Designing a minibinder against a polymerase nucleotidyl transferase domain

This site asks a binder to handle charge and grease side by side. Acidic loops lie next to a short strand and a helix whose faces mix hydrocarbon with polar groups. Covering hydrocarbon is generally favorable, but a polar group that loses its water needs a new partner.

The target is a polymerase nucleotidyl transferase domain-containing protein: MDQSKVEKAVREYREGLEKLFGDQLVGVTLYGSFARGEGREDSDIDVLCVLRGPFDYGEAVRRSSELTASLSLAYDVVLSRVFVSEADLKTRNLPFFMNVRREGVPA

The starting design is a 79-residue minibinder: MDRRLSDSARRIVRRLLRRAARHFRQHGMDPAFFEPVLEADDASSVRRVIKALERYEGEVAPDGFSATLEAVLRKIAKR

Structure prediction before any mutation:
Amino acid sequence: MDQSKVEKAVREYREGLEKLFGDQLVGVTLYGSFARGEGREDSDIDVLCVLRGPFDYGEAVRRSSELTASLSLAYDVVLSRVFVSEADLKTRNLPFFMNVRREGVPA
Amino acid sequence: MDRRLSDSARRIVRRLLRRAARHFRQHGMDPAFFEPVLEADDASSVRRVIKALERYEGEVAPDGFSATLEAVLRKIAKR
């Protein structure tokens, strides 16, 4: 999958997430191989969904599942999402959050 | 009756299962229970793996693999 197709898929995914979460969505950040410029045809598209305030993780996953599946099928790529609160992203010193802060690309 | 997966849907399902296996391995869990499903091409086999994932998912998988797999199967069934 070429770079322009990845960008289109990510843009459509962000737009769908905005409709699902509204003002609660702070932003969507691309991470992983595509954010590092190391993506391949079989690479997953990894996004971090940053939400304002507290949320039920399982419910956020379920709410986004139809969108995630639809775009994965349409673009023939696995879209993967992980949710985090804005507060945790800014303050937690776990390696994952430090890598996203260093390498993440705003969608 | 089980519905055969299209080639495109099979690719997505297999990649989701491989991603889940990677997460399980990273958390010290044996992913071998769904390796045979990678050769399956019917919805019934995939649904059995989804149920197994739901049992363990709270321990290992922030990505919500079972929810995404279930949504994929629902979209295929509507076509």
């Amino acid at each position: 999958m070429d770079q322009s197709k990845v960008e289109k898929a990510v843009r459509e995914y962000r737009e769908g997430l905005e409709k699902l979460f509204g003002d609660q969505l702070v932003g969507v950040t691309l991470y992983g191989s595509f954010a590092r410029g190391e993506g391949r045809e079989d690479s997953d598209i990894d996004v971090l969904c940053v939400l304002r305030g507290p949320f039920d993780y399982g419910e956020a996953v379920r709410r986004s599942s139809e969108l995630t599946a639809s775009l994965s099928l349409a673009y023939d790529v696995v879209l993967s999402r992980v949710f985090v609160s804005e507060a945790d992203l800014k303050t937690r010193n776990l390696p994952f959050f430090m890598n996203v802060r260093r390498e993440g690309v705003p969608a | 009756m089980d519905r055969r997966l299209s080639d495109s849907a099979r690719r997505i399902v297999r990649r989701l299962l491989r991603r889940a296996a990677r997460h399980f391995r990273q958390h010290g869990m044996d992913p071998a229970f769904f390796e045979p499903v990678l050769e399956a091409d019917d919805a019934s086999s995939v649904r059995r793996v989804i149920k197994a994932l739901e049992r363990y998912e709270g321990e290992v998988a922030p990505d919500g693999f079972s929810a995404t797999l279930e949504a994929v199967l629902r979209k295929i069934a509507k076509r």

The binder meets the target mainly through helices 1 and 4. Each variant is compared with the parent sequence, meaning the best design up to that point. All structures here are models, and the effects on binding are computed estimates that no experiment has tested.

Variant 1. The mutations are R15->Y in helix 1 and A71->M in helix 4. Binder R15 forms a salt bridge with target D44, hydrogen-bonds to the backbone of target D42, S43 and D76, and rests against target V78. Binder A71 touches target S65. Binding under this pair is predicted to be severely impaired. The model cannot place the variant reliably, so there are no new contacts to read. Tyrosine may fit poorly between the acidic loops, or methionine may crowd the target helix.

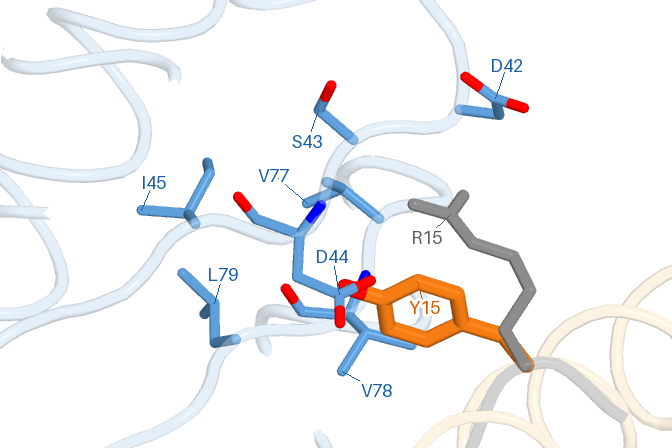
R15->Y, laid onto the parent's pose near target D42, S43, D44 and V78, with the old side chain gray, the new one orange and target residues blue. Dashes in these pictures mark polar contacts in a single prediction; the text counts only contacts that most of the models share.

Variant 2. I12->R and R19->E both alter helix 1. Binder I12 nestles against target S72, L73, D76 and V77, while binder R19 pairs with target D44 and D46 and hydrogen-bonds to target S80. As a result of these mutations, much of the predicted affinity is lost. No dependable pose emerges. Both changes are chemically suspect, since one brings a long, charged chain into a partly nonpolar spot and the other points an acid at acids.

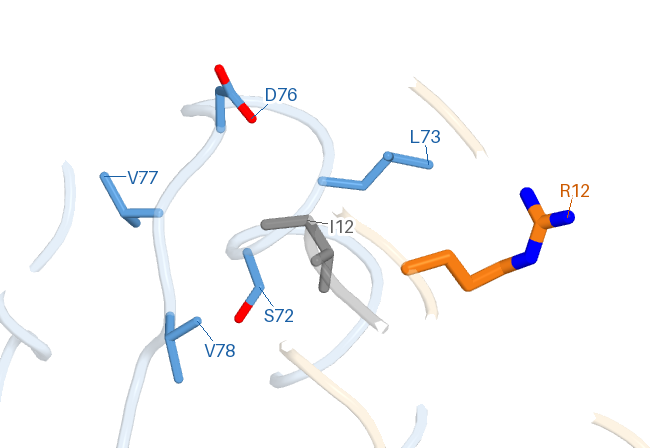
I12->R beside target S72, L73, D76 and V77.

Variant 3. This variant combines A9->F, R15->Y and A71->R. Binder A9 only grazes target L73, R15 reaches the target's acidic loops, and A71 sits against target S65. If these are applied, binding is expected to go down sharply. The placement is again uncertain. Tyrosine at binder position 15 has now failed twice, but always with a larger residue at 71, so either could be responsible, as could the phenylalanine here.

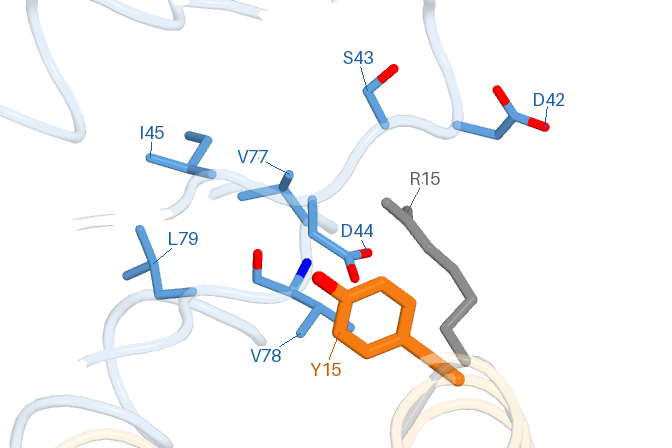
R15->Y, laid onto the parent's pose, with target D42, S43, D44 and V78.

Variant 4. Here the mutations are R11->E in helix 1 and T68->Y in helix 4. Binder R11 makes a salt bridge with target D76, and binder T68 hydrogen-bonds to target R81. Computed affinity following these changes turns out far lower. With no trustworthy complex, we can only infer that glutamate repels target D76, or that tyrosine is too large for the threonine's place.

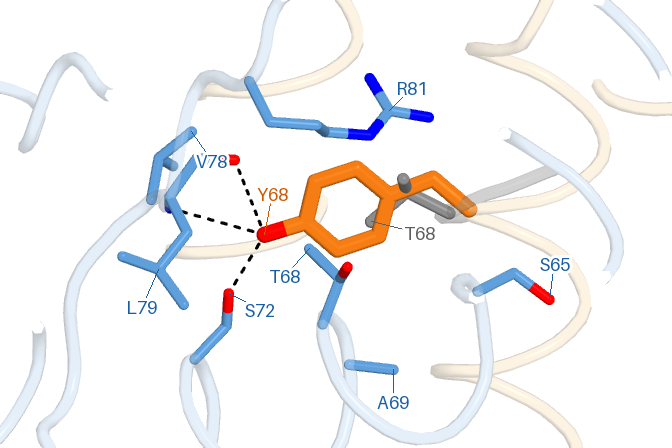
T68->Y among target S65, A69, S72 and R81.

Variant 5. I12->F and L16->M exchange one hydrophobic residue for another at two positions. Binder I12 contacts the target around S72 and L73, and binder L16 leans on target V78. Modeled binding under this pair is impaired, though less severely than in the earlier variants. The pose remains unresolved. Because both positions stay nonpolar, shape is the likelier problem, perhaps the width of the ring at 12.

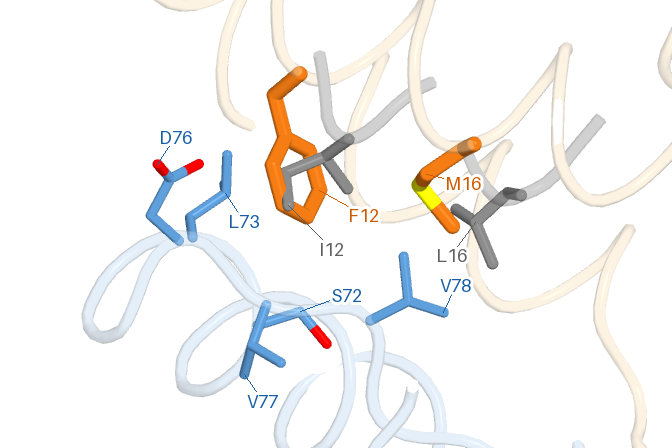
I12->F and L16->M near target S72, L73, V77 and V78.

Variant 6. R19->Y and K75->E each remove a positive charge. Binder R19 engages target D44, D46 and S80. Binder K75 lies along target A69 and L73, with a salt bridge to target E66 and a hydrogen bond to target S70. As a result of the two mutations, a great deal of computed affinity is lost. The model settles on no convincing arrangement. Tyrosine cannot replace the charge pairing at 19, and glutamate at 75 would face another glutamate, so either may contribute.

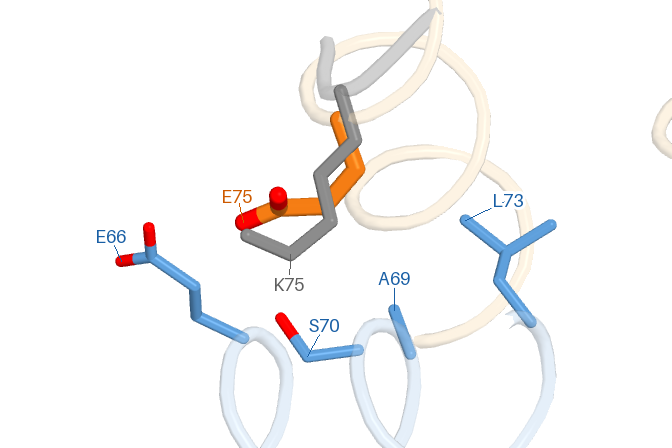
K75->E opposite target E66, A69, S70 and L73.

Variant 7. G64->H and A71->L both change helix 4. Binder G64 just brushes target V61 and R81, and binder A71 meets target S65. If both are applied, the prediction is that binding will go down steeply. No reliable pose is found. Every enlargement of A71 has accompanied a large loss, which suggests limited room, although none was made alone.

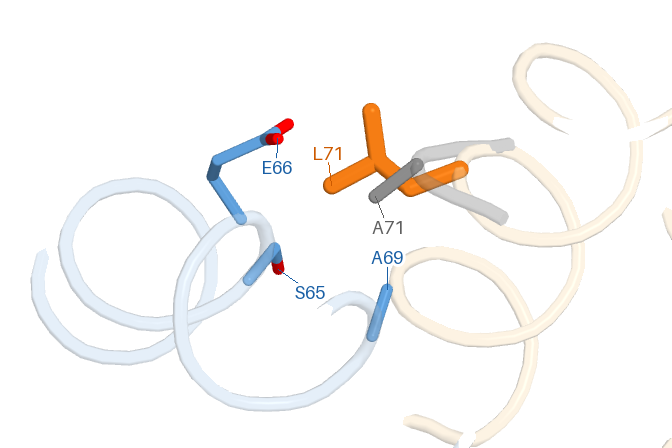
A71->L next to target S65, E66 and A69.

Variant 8. G64->Q and A67->L enlarge two small residues early in helix 4. Binder G64 is only marginally in contact with target V61 and R81, as is binder A67 with target V61 and S65. Predicted affinity following this pair turns out far higher, and the variant becomes the parent sequence. Binder Q64 lies along the target strand, hydrogen-bonding to S80 and to the backbone of R81, while binder L67 covers target V61 and R62. Binder F65 also settles onto target V78 and S80, although binder R19 gives up target D46 and S80. The likely benefit is an amide matched to a polar strand together with a leucine matched to hydrocarbon, but their shares cannot be separated.

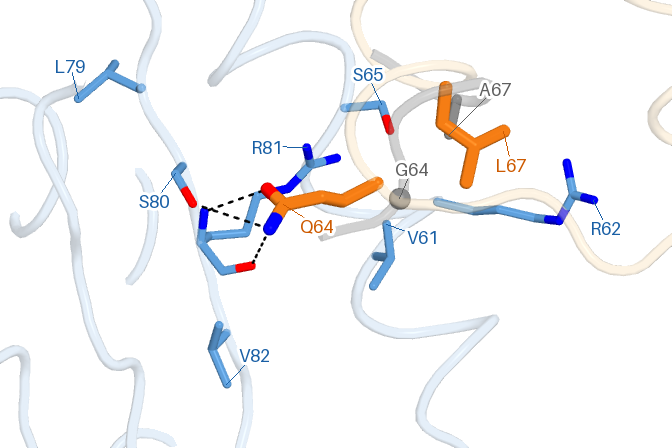
G64->Q and A67->L with target V61, R62, S80 and R81.

Variant 9. Q64->W and L67->T revisit those positions, where the binder's glutamine bonds to target S80 and R81 and its leucine covers target V61 and R62. Binding under these mutations is predicted to be greatly impaired. Binder W64 lies against target Y57, G58 and V61 and makes none of the strand hydrogen bonds. Binder T67 retains only target V61, and binder F65 leaves the strand. Added ring surface apparently cannot compensate for the lost polar pairing and the smaller residue at 67.

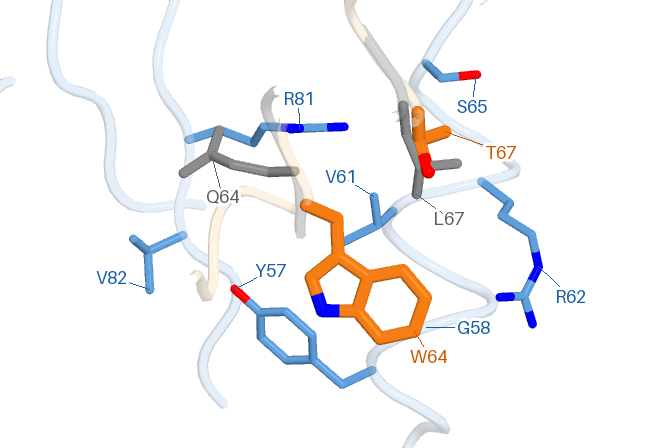
Q64->W and L67->T with target Y57, G58, V61, R62 and R81.

Variant 10. A9->M and F65->M introduce two methionines. Binder A9 is at the fringe of target L73, and binder F65 rests on target V78 and S80. As a result of these mutations, modeled affinity is neither appreciably gained nor lost, and the parent is retained. Binder M9 still only skims target L73, while M65 keeps the phenylalanine's partners. Position 65 seems able to cover this patch without an aromatic ring.

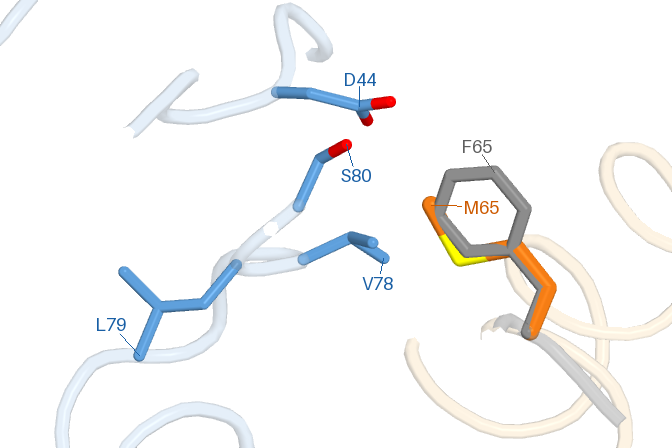
F65->M over target V78 and S80.

Variant 11. The mutations are I12->V, S45->P and S66->T. Binder I12 touches target S72, L73, D76 and V77, whereas binder S45 and S66 have no lasting contact with the target. If all three are applied, binding is expected to go up, so this becomes the parent sequence. Binder V12 keeps those partners except V77, binder S8 now touches target D76, and binder P45 and T66 stay out of the interface. A compact residue at 12 may seat helix 1 better, consistent with the losses seen with arginine and phenylalanine. The other two mutations could also act through the binder's fold.

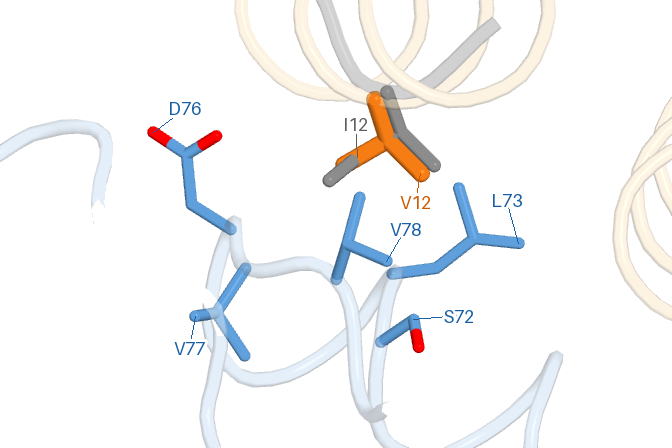
I12->V beside target S72, L73, D76 and V77.

Variant 12. R15->H, F65->Y and K75->P change three interface residues. Binder R15 engages target D42, S43, D44 and V78, F65 covers target V78 and S80, and K75 contacts target E66, S70 and L73. Computed affinity following these mutations turns out essentially unchanged, and the parent stays. Binder H15 hydrogen-bonds to target D44 and the backbone of target D42. Binder Y65 keeps its packing and adds hydrogen bonds to target D44 and S80, while P75 loses steady contact. Gains may offset losses, but neither original salt bridge appears indispensable in this combination.

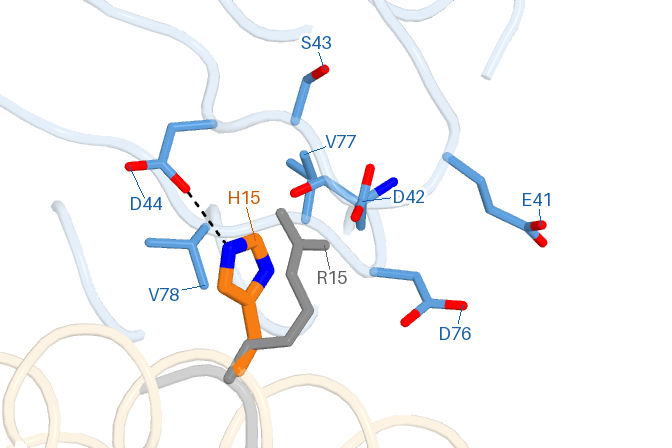
R15->H near target D42, S43, D44 and V78.

Variant 13. D42->G alters a binder loop and I76->V shortens a side chain in helix 4. Neither original residue consistently touches the target. Predicted binding under this pair is improved, and both mutations pass into the parent sequence. Binder V76 now meets target L73, and binder R15 regains a hydrogen bond to the backbone of target D76, although a few packing contacts elsewhere lapse. Valine may let the helix settle closer. Binder G42 makes no steady contact, but removing an acid could help indirectly against an acidic target.

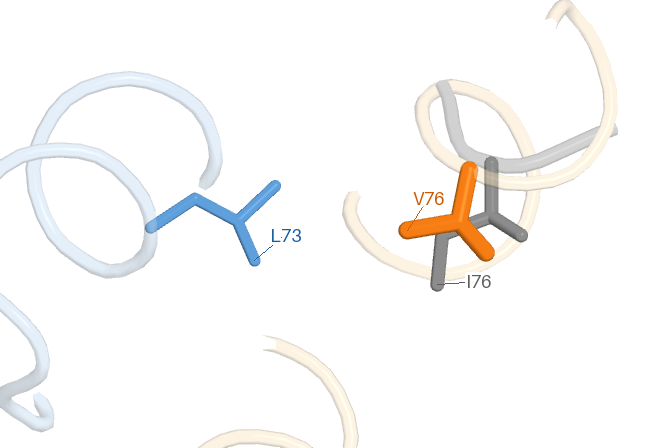
I76->V next to target L73.

Variant 14. D41->T falls in a binder loop and G58->A in helix 3, both at positions without persistent target contact. As a result of these mutations, some predicted affinity is lost, and the parent is kept. The new residues also stay clear of the target, and the interface even gains contacts, including binder S8 with target D76. The contacts do not explain this loss.

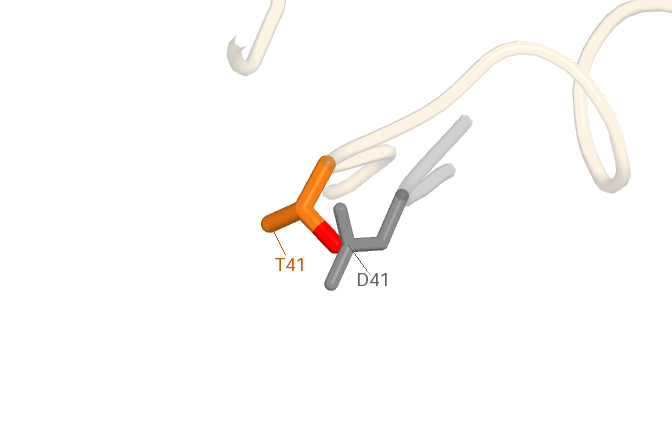
D41->T, with no target residue close enough to be drawn.

Variant 15. L53->A and V72->A trim two hydrophobic residues. Binder L53, in helix 3, has no regular target partner, while binder V72 sits against target A69 and L73. If both are applied, modeled binding will go down markedly. Binder A72 reaches only target L73, binder K75 loses target A69, and binder R19 loses its bond to the backbone of target D42. Binder T68 gains contact with target T68 and A69, evidently not enough. Thinner coverage of the target helix may be responsible, or A53 may weaken the binder's core.

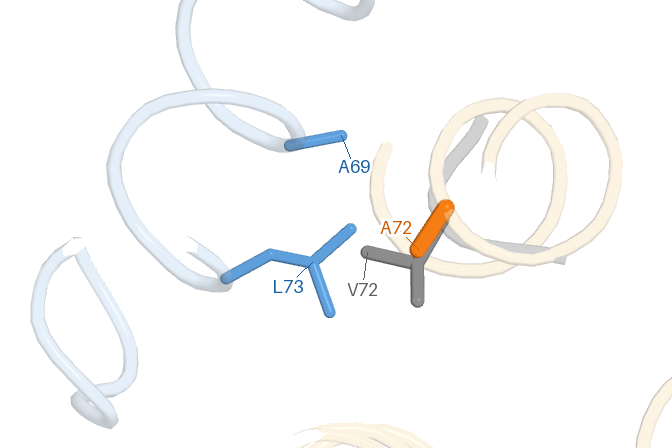
V72->A facing target A69 and L73.

Variant 16. The mutations are S8->A and F65->H. Binder S8 lies at the edge of target D76, and binder F65 covers target V78 and S80. Expected affinity following these changes turns out much lower. Binder A8 remains peripheral, and H65 only grazes target D44, V78 and S80, although binder R15 gains a salt bridge with target D76. Methionine and tyrosine both maintained the packing at 65, so histidine is plausibly too small and polar for it. An effect of S8->A cannot be excluded.

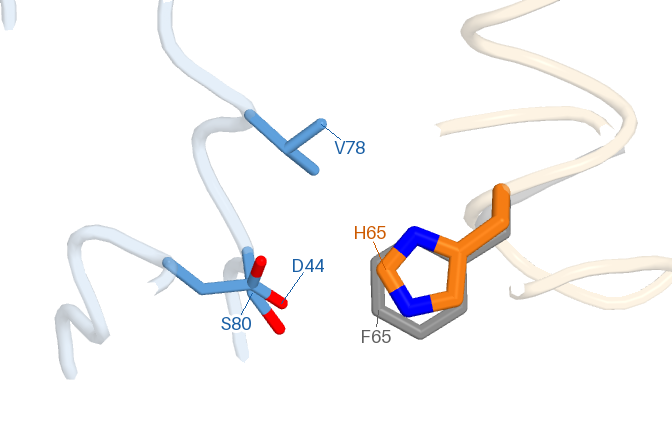
F65->H near target D44, V78 and S80.

The best design overall is variant 13, which carries I12->V, D42->G, S45->P, G64->Q, S66->T, A67->L and I76->V. It has a confidently modeled interface and is predicted to bind far better than the starting design.

Its sequence is: MDRRLSDSARRVVRRLLRRAARHFRQHGMDPAFFEPVLEADGASPVRRVIKALERYEGEVAPDQFTLTLEAVLRKVAKR

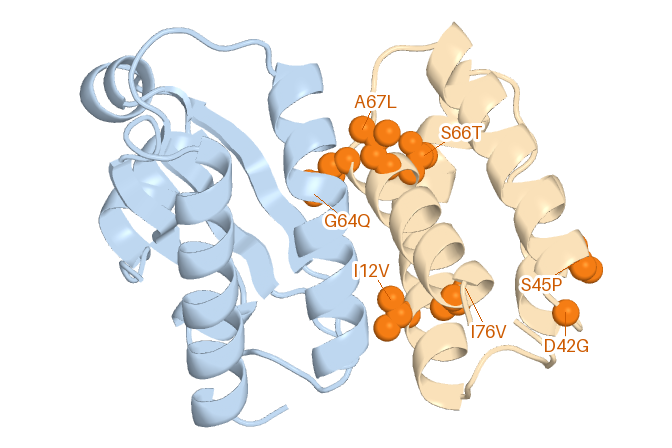
The whole final complex, with the target pale blue, the binder pale orange and the side chains that differ from the start as orange spheres.

For this target, the predictions favor a binder that pairs with the strand and covers the neighboring hydrocarbon. The largest gain comes with glutamine at binder position 64, bonding to target S80 and R81, together with leucine at 67 over target V61 and R62. Position 65 suits a sizable, mostly nonpolar residue against target V78, which binder L16 also touches. Along the target helix, the favored side chains are compact: valine at binder positions 12, 72 and 76 around target L73, alanine at 71 against target S65, and threonine at 68, which bonds to target R81.

Toward the target's acids, the predictions favor arginine at binder positions 11 and 19 and arginine, or possibly histidine, at 15. Lysine at 75 pairs with target E66 but seems replaceable. They disfavor glutamate at binder positions 11, 19 and 75, tyrosine at 15, 19 and 68, added bulk at 12 and 71, rings at 64, histidine at 65, and trimming 67 or 72. Since every variant combines mutations, each of these preferences is an inference from changes made together.